Designing a nanobody against a Rhodococcus general stress protein

Target sequence: MAAENVEKLHALLRTLDTVMVTTVDDQNRLISRPMALRMGDFGGTLFFLAPTNSRIISHIAARSAVNISFTSANSSVSLTGTADFTTNYNSVAEHWHSMLAPWLPRGTTGAALIEVTIDEARFWSVPHGSTGATGA

Starting nanobody: QVQLQESGGGSVQAGGSLRLSCVASGSTFSTSYFDWYRQAPGKQRELVAGINPDGSTNYGDFVKGRFTISRDNAKNTVYLQMDSLKPEDTAVYYCAALAIVSDNLARTYWGHGTQVTVSS

Computed backbone of the complex, before any changes:
């Protein structure tokens, strides 16, 4: 039973590609936006790229608490995390991929790398014999 | 309840090697995610290396092939082999574990850290 739950969490985390990232603004409001996550790398830390002058960077600079969420037809995850960022060119370039071009029209120019350390993960699957019953 | 204890830190000359160990207790070791982080005074904490339950690994950008994370399930121990050490690697190194605590919750636990000092 515990091994099943770990396998579910691991499988779910490996499938994340676009997630909602929630930050706290200067009026103490929760602000969310979709962000691209790099596929296949998860070791308790998640990476995102954003323009250095974006709201998410200014929010993180002031308040490191973040949430990352994802919902599919069969599962959901909520990650409580602590964020920081760097503008170090090598760090940014190491995390660049051409699939990010729609999200970052200037590529790595003027981009920051956001690093989120996961503090807690909560995850849900469809309950009670759930082979698409809710799809009806 | 996961308790993590790092060891193997110390002082070394530039170009030298150290092997850090992190012994875990109170949890199912083989199903946990483990990371090594480091933090120098006045600097941001940064990811050094991570290892997933399936054995896959990732590394911080500054590592550039110099460090290797590994795990030994029989000893409940995570290792960080650090080679070709540089003065900029001087920091406190922390072990962290993301571990299942209930049916739908995982939580990160932190060790107390071990000092690594690299002199030129």

The target is a Rhodococcus general stress protein with an FMN-binding split barrel domain. Residues are numbered sequentially along each chain, not by an antibody scheme. All structures and binding effects here are computed; none is measured.

The site combines a helix bearing Val6 and His10, a loop around Phe42, and strands including Thr45 and Thr117 through Phe123. The nanobody's CDR1 and CDR2 meet the helix and loop, its framework rests on the strands, and its CDR3 pairs backbone to backbone with target Asp119, Ala121 and Phe123. Each step mutates the baseline, the best design so far.

1. Is the binder with N52L+N104L+L105F predicted to be weaker or stronger? Much weaker. In the baseline, binder Asn52 hydrogen-bonds to the backbone of target Phe42, Asn104 pairs with target Phe123, and Leu105 lies against target Glu120 and Arg122. The variant cannot be placed reliably, so its contacts offer no explanation.

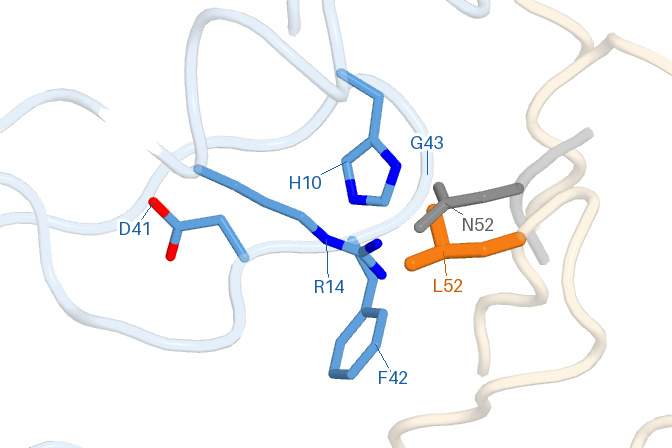
N52L near target His10 and Phe42, with the old side chain gray, the new one orange and target residues blue. In every panel, a dashed line is a polar contact in that particular model; the description keeps to bonds found in a majority of the models.

2. How is modelled binding affected by Y33P+N52R+P53S? Very negatively. Proline loses Tyr33's hydrogen bond to target His10 and its packing there and on Phe42, touching Val6 and Gly43 instead. Binder Arg52 and Ser53 both engage target Glu7, but the arginine gives up the Phe42 backbone bond and approaches positively charged target Arg14. The new polar contacts apparently cannot repay these losses.

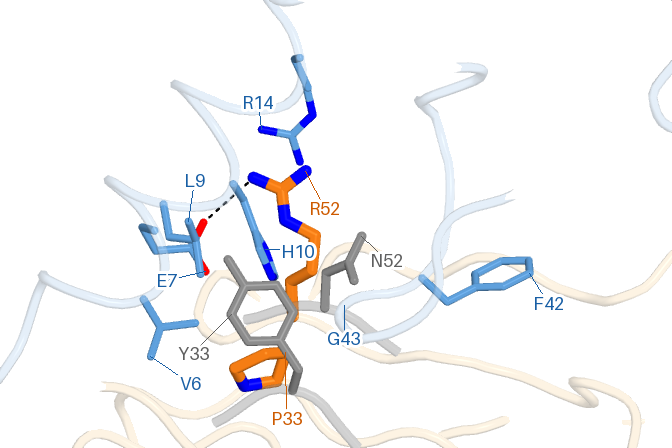
Y33P and N52R among target Glu7, His10, Arg14 and Phe42.

3. Does N58T make the nanobody a weaker binder? Yes, it is predicted to be weaker. Asn58 only grazes the target loop, whereas threonine packs against target Asp41 and hydrogen-bonds to it. The cost may lie elsewhere: binder Asn52, Asp54 and Leu98 lose contacts with target Phe42, His10 and Ile118, respectively.

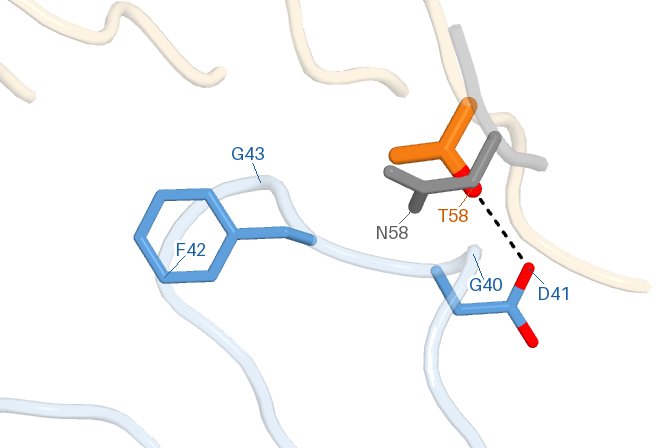
N58T beside target Gly40 through Gly43.

4. Is Y33K+F34V+N104Y a gain or a loss for predicted binding? Seemingly a loss. Lys33 still lies against target His10 and Phe42 but lacks tyrosine's hydrogen bond, and Val34 gives up a faint touch on target Gly43. Tyr104 keeps the backbone pairing with target Phe123 and adds packing. The whole binder shifts, losing framework contacts with target Thr45 and Phe47, so the blame is hard to assign.

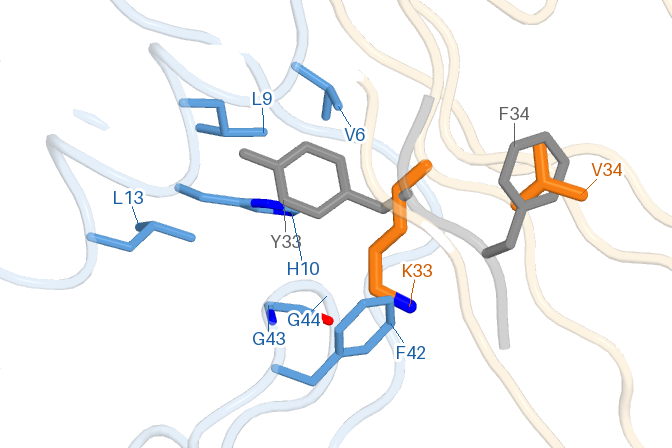
Y33K and F34V near target His10, Phe42 and Gly43.

5. Does N104T+R107Q strengthen or weaken the modelled complex? It weakens it greatly, and no dependable binding arrangement emerges. Neutral glutamine cannot reproduce Arg107's salt bridge with target Glu120, and threonine might disturb the pairing with target Phe123. Either could be responsible.

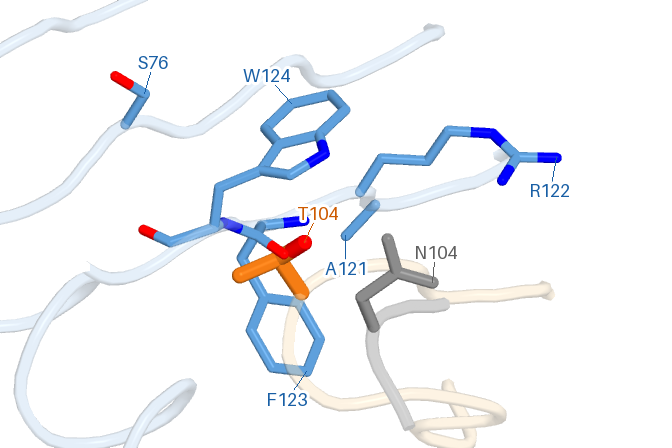
N104T near target Ala121 through Trp124, with the variant laid onto the earlier design's pose.

6. What is the net effect of adding S56R to the baseline? A net loss in predicted binding. Ser56 merely brushes target Arg14. Arginine forms a salt bridge with target Asp41 but brings its charge close to that same Arg14, while binder Asn52 and Asp54 lose contact with target His10. Repulsion and rearrangement plausibly outweigh the bridge.

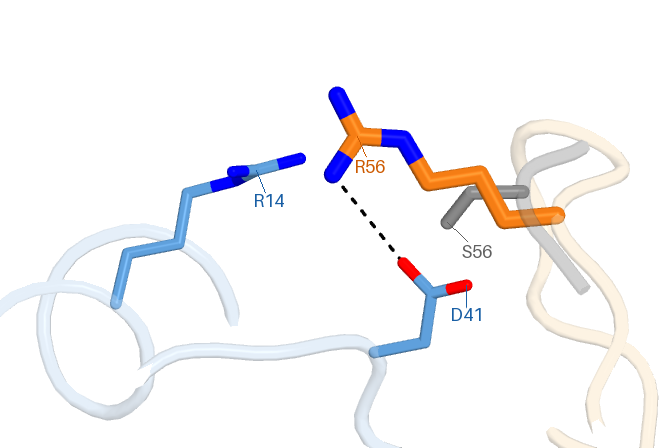
S56R with target Arg14 and Asp41.

7. Weaker or stronger: the binder with Y33I+D103F+N104L? Far weaker, by prediction. The mutations remove the side chains through which Tyr33 hydrogen-bonds to target His10 and Asp103 to target Asn5. Hydrophobic replacements cannot supply those bonds, though without a trustworthy structure the cause stays uncertain.

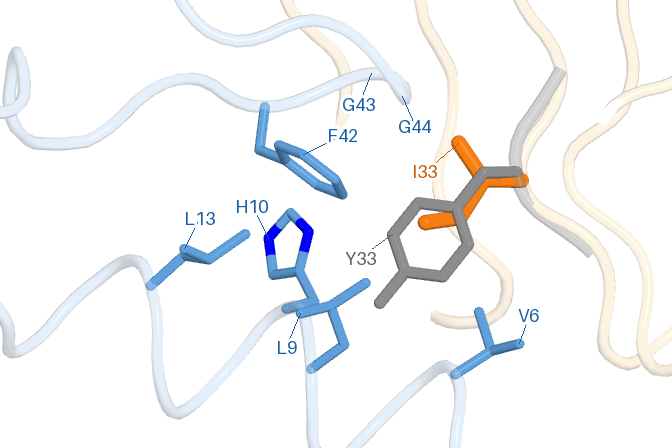
Y33I near target His10, Leu13 and Phe42.

8. How is computed binding affected by L105F+T108R? Positively. Phe105 covers target Glu120 and Arg122 as leucine does. Arg108 retains threonine's bonds to the backbone of target Ile118 and Asp119 and also reaches that of Gly44. A long hydrogen-bond donor may help by linking the target's strand and loop, but the two mutations share the credit. Both enter the baseline.

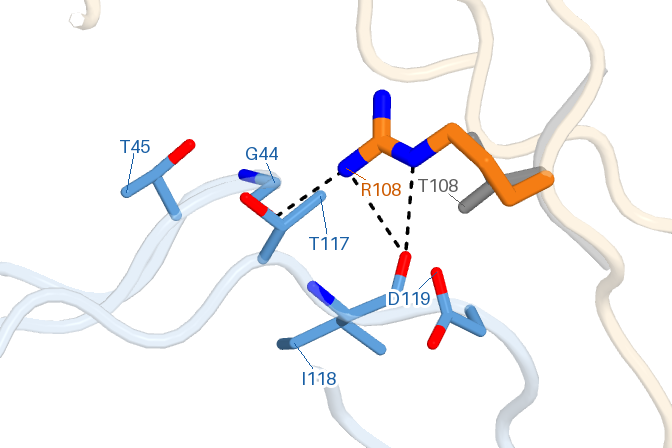
T108R with target Gly44, Ile118 and Asp119.

9. Does N104T+F105G+R107Q weaken predicted binding? Yes, severely, and the variant has no credible placement. Glycine removes the side chain covering target Glu120 and Arg122, and glutamine removes the charge paired with Glu120. Glycine's flexibility could also loosen the stretch of CDR3 that pairs with the target strand.

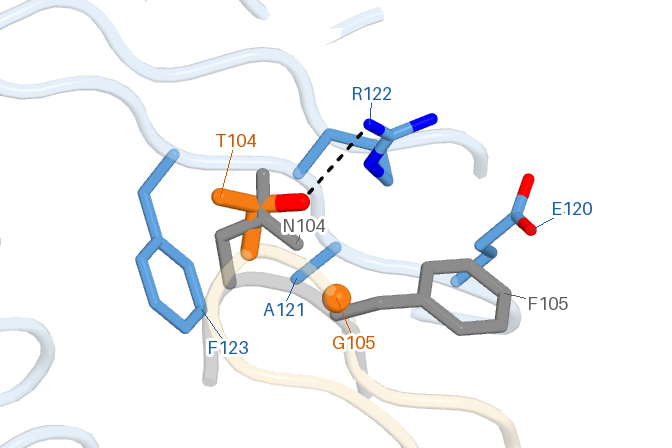
N104T and F105G alongside target Glu120 through Phe123.

10. Would you call N52K a gain or a loss? Seemingly a large loss in modelled binding. Lysine hydrogen-bonds to target His10 and touches Phe42, but loses asparagine's bond to the Phe42 backbone and sits near target Arg14. The binder shifts, and its Leu47 leaves target Thr45 and Phe47. This lone mutation suggests that position 52 is poorly suited to a long, positive side chain.

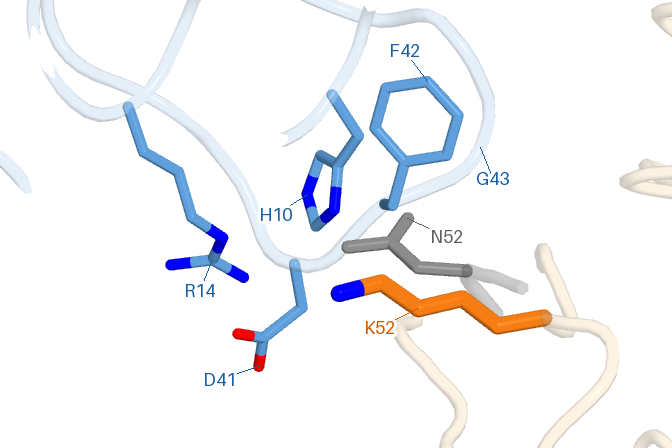
N52K among target His10, Arg14 and Phe42.

11. Does T28F strengthen or weaken the complex? It is predicted to strengthen it. Thr28, in CDR1, has no lasting contact with the target, whereas phenylalanine settles against target Met1, a natural hydrophobic partner. Binder Tyr33 also gains packing on target Leu13, and Ile100 on target His10, suggesting a closer fit along the helix. T28F joins the baseline.

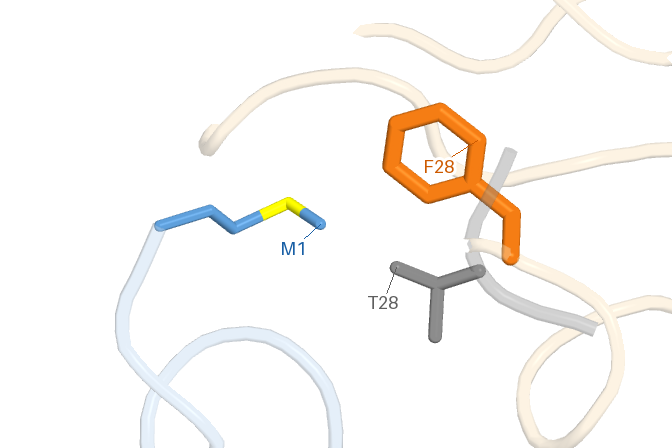
T28F beside target Met1.

12. What is the net effect of N104I+F105Q? A large net loss in computed binding. Ile104 preserves the backbone bond to target Phe123 but not the packing. Gln105 stays against target Glu120 and Arg122 and adds a hydrogen bond to the glutamate. Farther away, binder Phe28 parts from target Met1. The lost packing may matter more than the added bond.

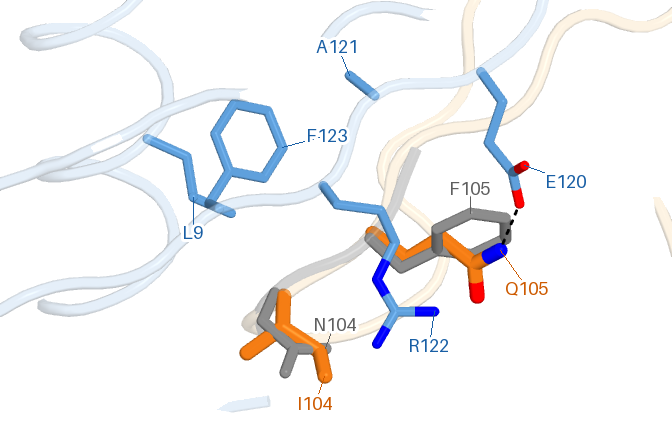
N104I and F105Q near target Glu120, Arg122 and Phe123.

13. Is the binder with N104D+R108T expected to be weaker or stronger? Much weaker, with no reliable structure to inspect. Restoring threonine presumably forfeits the reach to target Gly44, while aspartate adds negative charge to a loop facing target Asp119 and Glu120. The starting design docks with Thr108, which casts some suspicion on N104D.

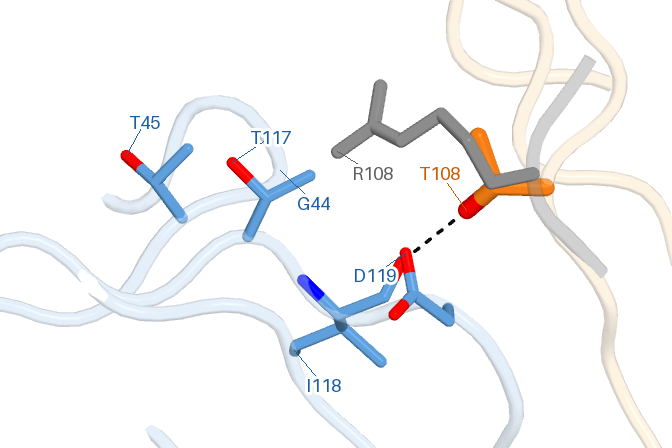
R108T near target Gly44, Ile118 and Asp119.

14. How is predicted binding affected by S56R on the present baseline? It isn't, really. Serine makes no stable contact here, while arginine again bridges to target Asp41 and now bonds to the backbone of target Gly40. Unlike in step 6, no close approach to target Arg14 appears, which may explain why it does no harm. The baseline keeps Ser56.

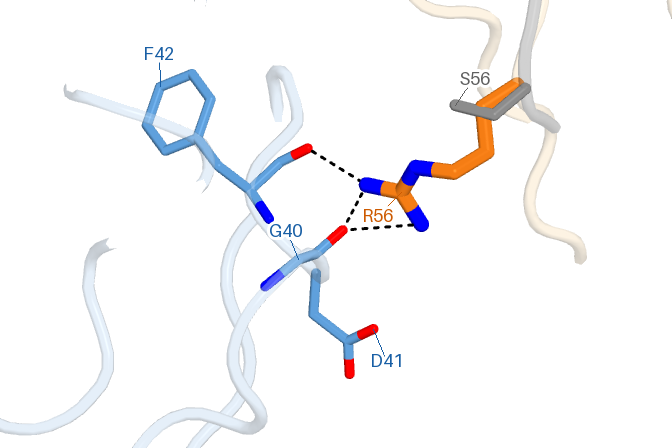
S56R beside target Gly40, Asp41 and Phe42.

15. Does V101W make this a weaker binder? Yes, far weaker in the prediction. Val101, in CDR3, only skims target Met1, and the tryptophan variant finds no convincing position on the target. So faint a contact does not explain the drop; perhaps the bulky ring distorts the loop.

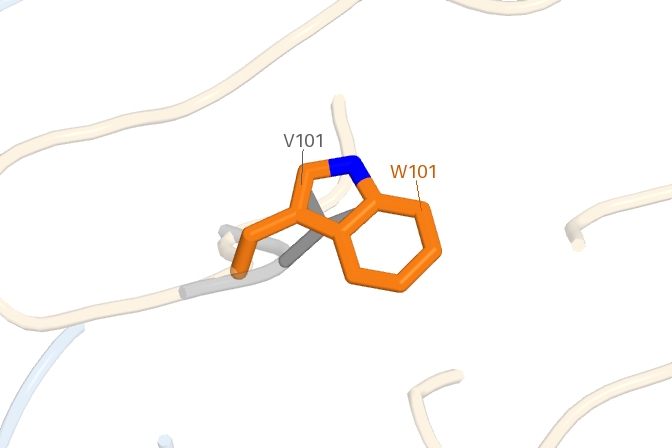
V101W, with no target residue close enough to be drawn.

16. Is S56R+N58T+R108K a gain or a loss, in your view? Seemingly a gain in predicted binding. From previously unengaged positions, Arg56 bonds to the backbone of target Gly40 and Thr58 lightly touches target Phe47. Lys108 keeps arginine's hydrogen bonds and adds packing on target Ile118, while binder Asp35 gains contacts with target Gly44 and Thr45. Neither S56R nor N58T helps alone in earlier steps, but R108K is never isolated, so the credit belongs to the combination. All three enter the baseline.

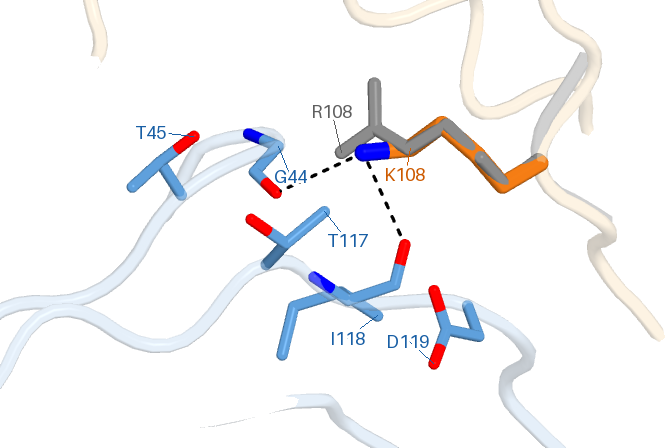
R108K among target Gly44, Thr45, Ile118 and Asp119.

17. Does Y33P+F105L+K108R strengthen or weaken the computed complex? It weakens it sharply. Leu105 and Arg108 preserve most contacts at their positions. Pro33, however, touches only target Gly43, abandoning tyrosine's hold on His10, Leu13 and Phe42, which makes it the likeliest cause. Binder Phe28 also leaves target Met1, and Arg56 moves near the like charge of target Arg14.

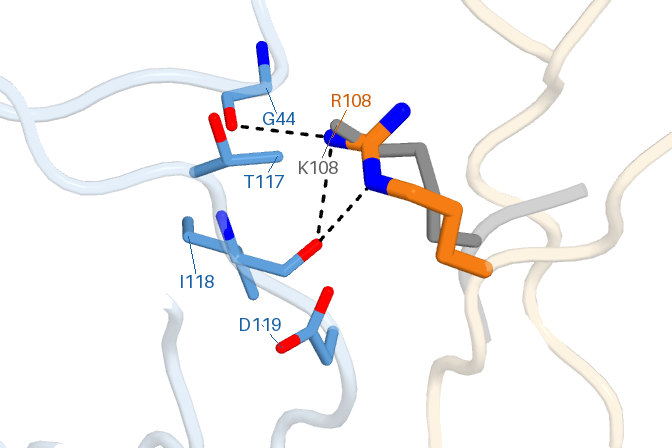
K108R near target Gly44 and Thr117 through Asp119.

The best design is that of step 16, carrying T28F+S56R+N58T+L105F+T108K. It is predicted to bind far better than the starting nanobody.

Final sequence: QVQLQESGGGSVQAGGSLRLSCVASGSFFSTSYFDWYRQAPGKQRELVAGINPDGRTTYGDFVKGRFTISRDNAKNTVYLQMDSLKPEDTAVYYCAALAIVSDNFARKYWGHGTQVTVSS

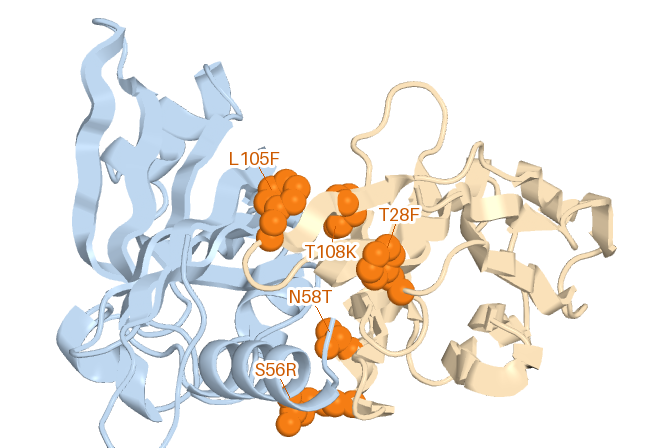
The final complex, with the target pale blue, the binder pale orange and side chains that differ from the start as orange spheres.

What, then, does this target want? Around its helix and loop, the predictions favor an aromatic residue at binder position 28 against target Met1, tyrosine at 33 spanning target His10, Leu13 and Phe42, and a compact, neutral asparagine at 52 bonding to the Phe42 backbone. Hydrophobic binder residues Leu47, Leu98 and Ile100 supply further packing, while polar Asp35 and Tyr37 hold target Thr45.

Along the target's strand, they favor a CDR3 that maintains backbone pairing, with asparagine at 104, a large hydrophobic side chain at 105, arginine at 107 opposite target Glu120, and a long, positive donor at 108 reaching target Gly44. Every variant replacing binder Tyr33, Asn104 or Arg107 fares worse, although always in company with other mutations.

The predictions argue against long, positive side chains at binder position 52, tryptophan at 101, and positive charge crowding target Arg14. They also discourage gaining a new hydrogen bond or salt bridge at the expense of the existing hold on target His10 and Phe42.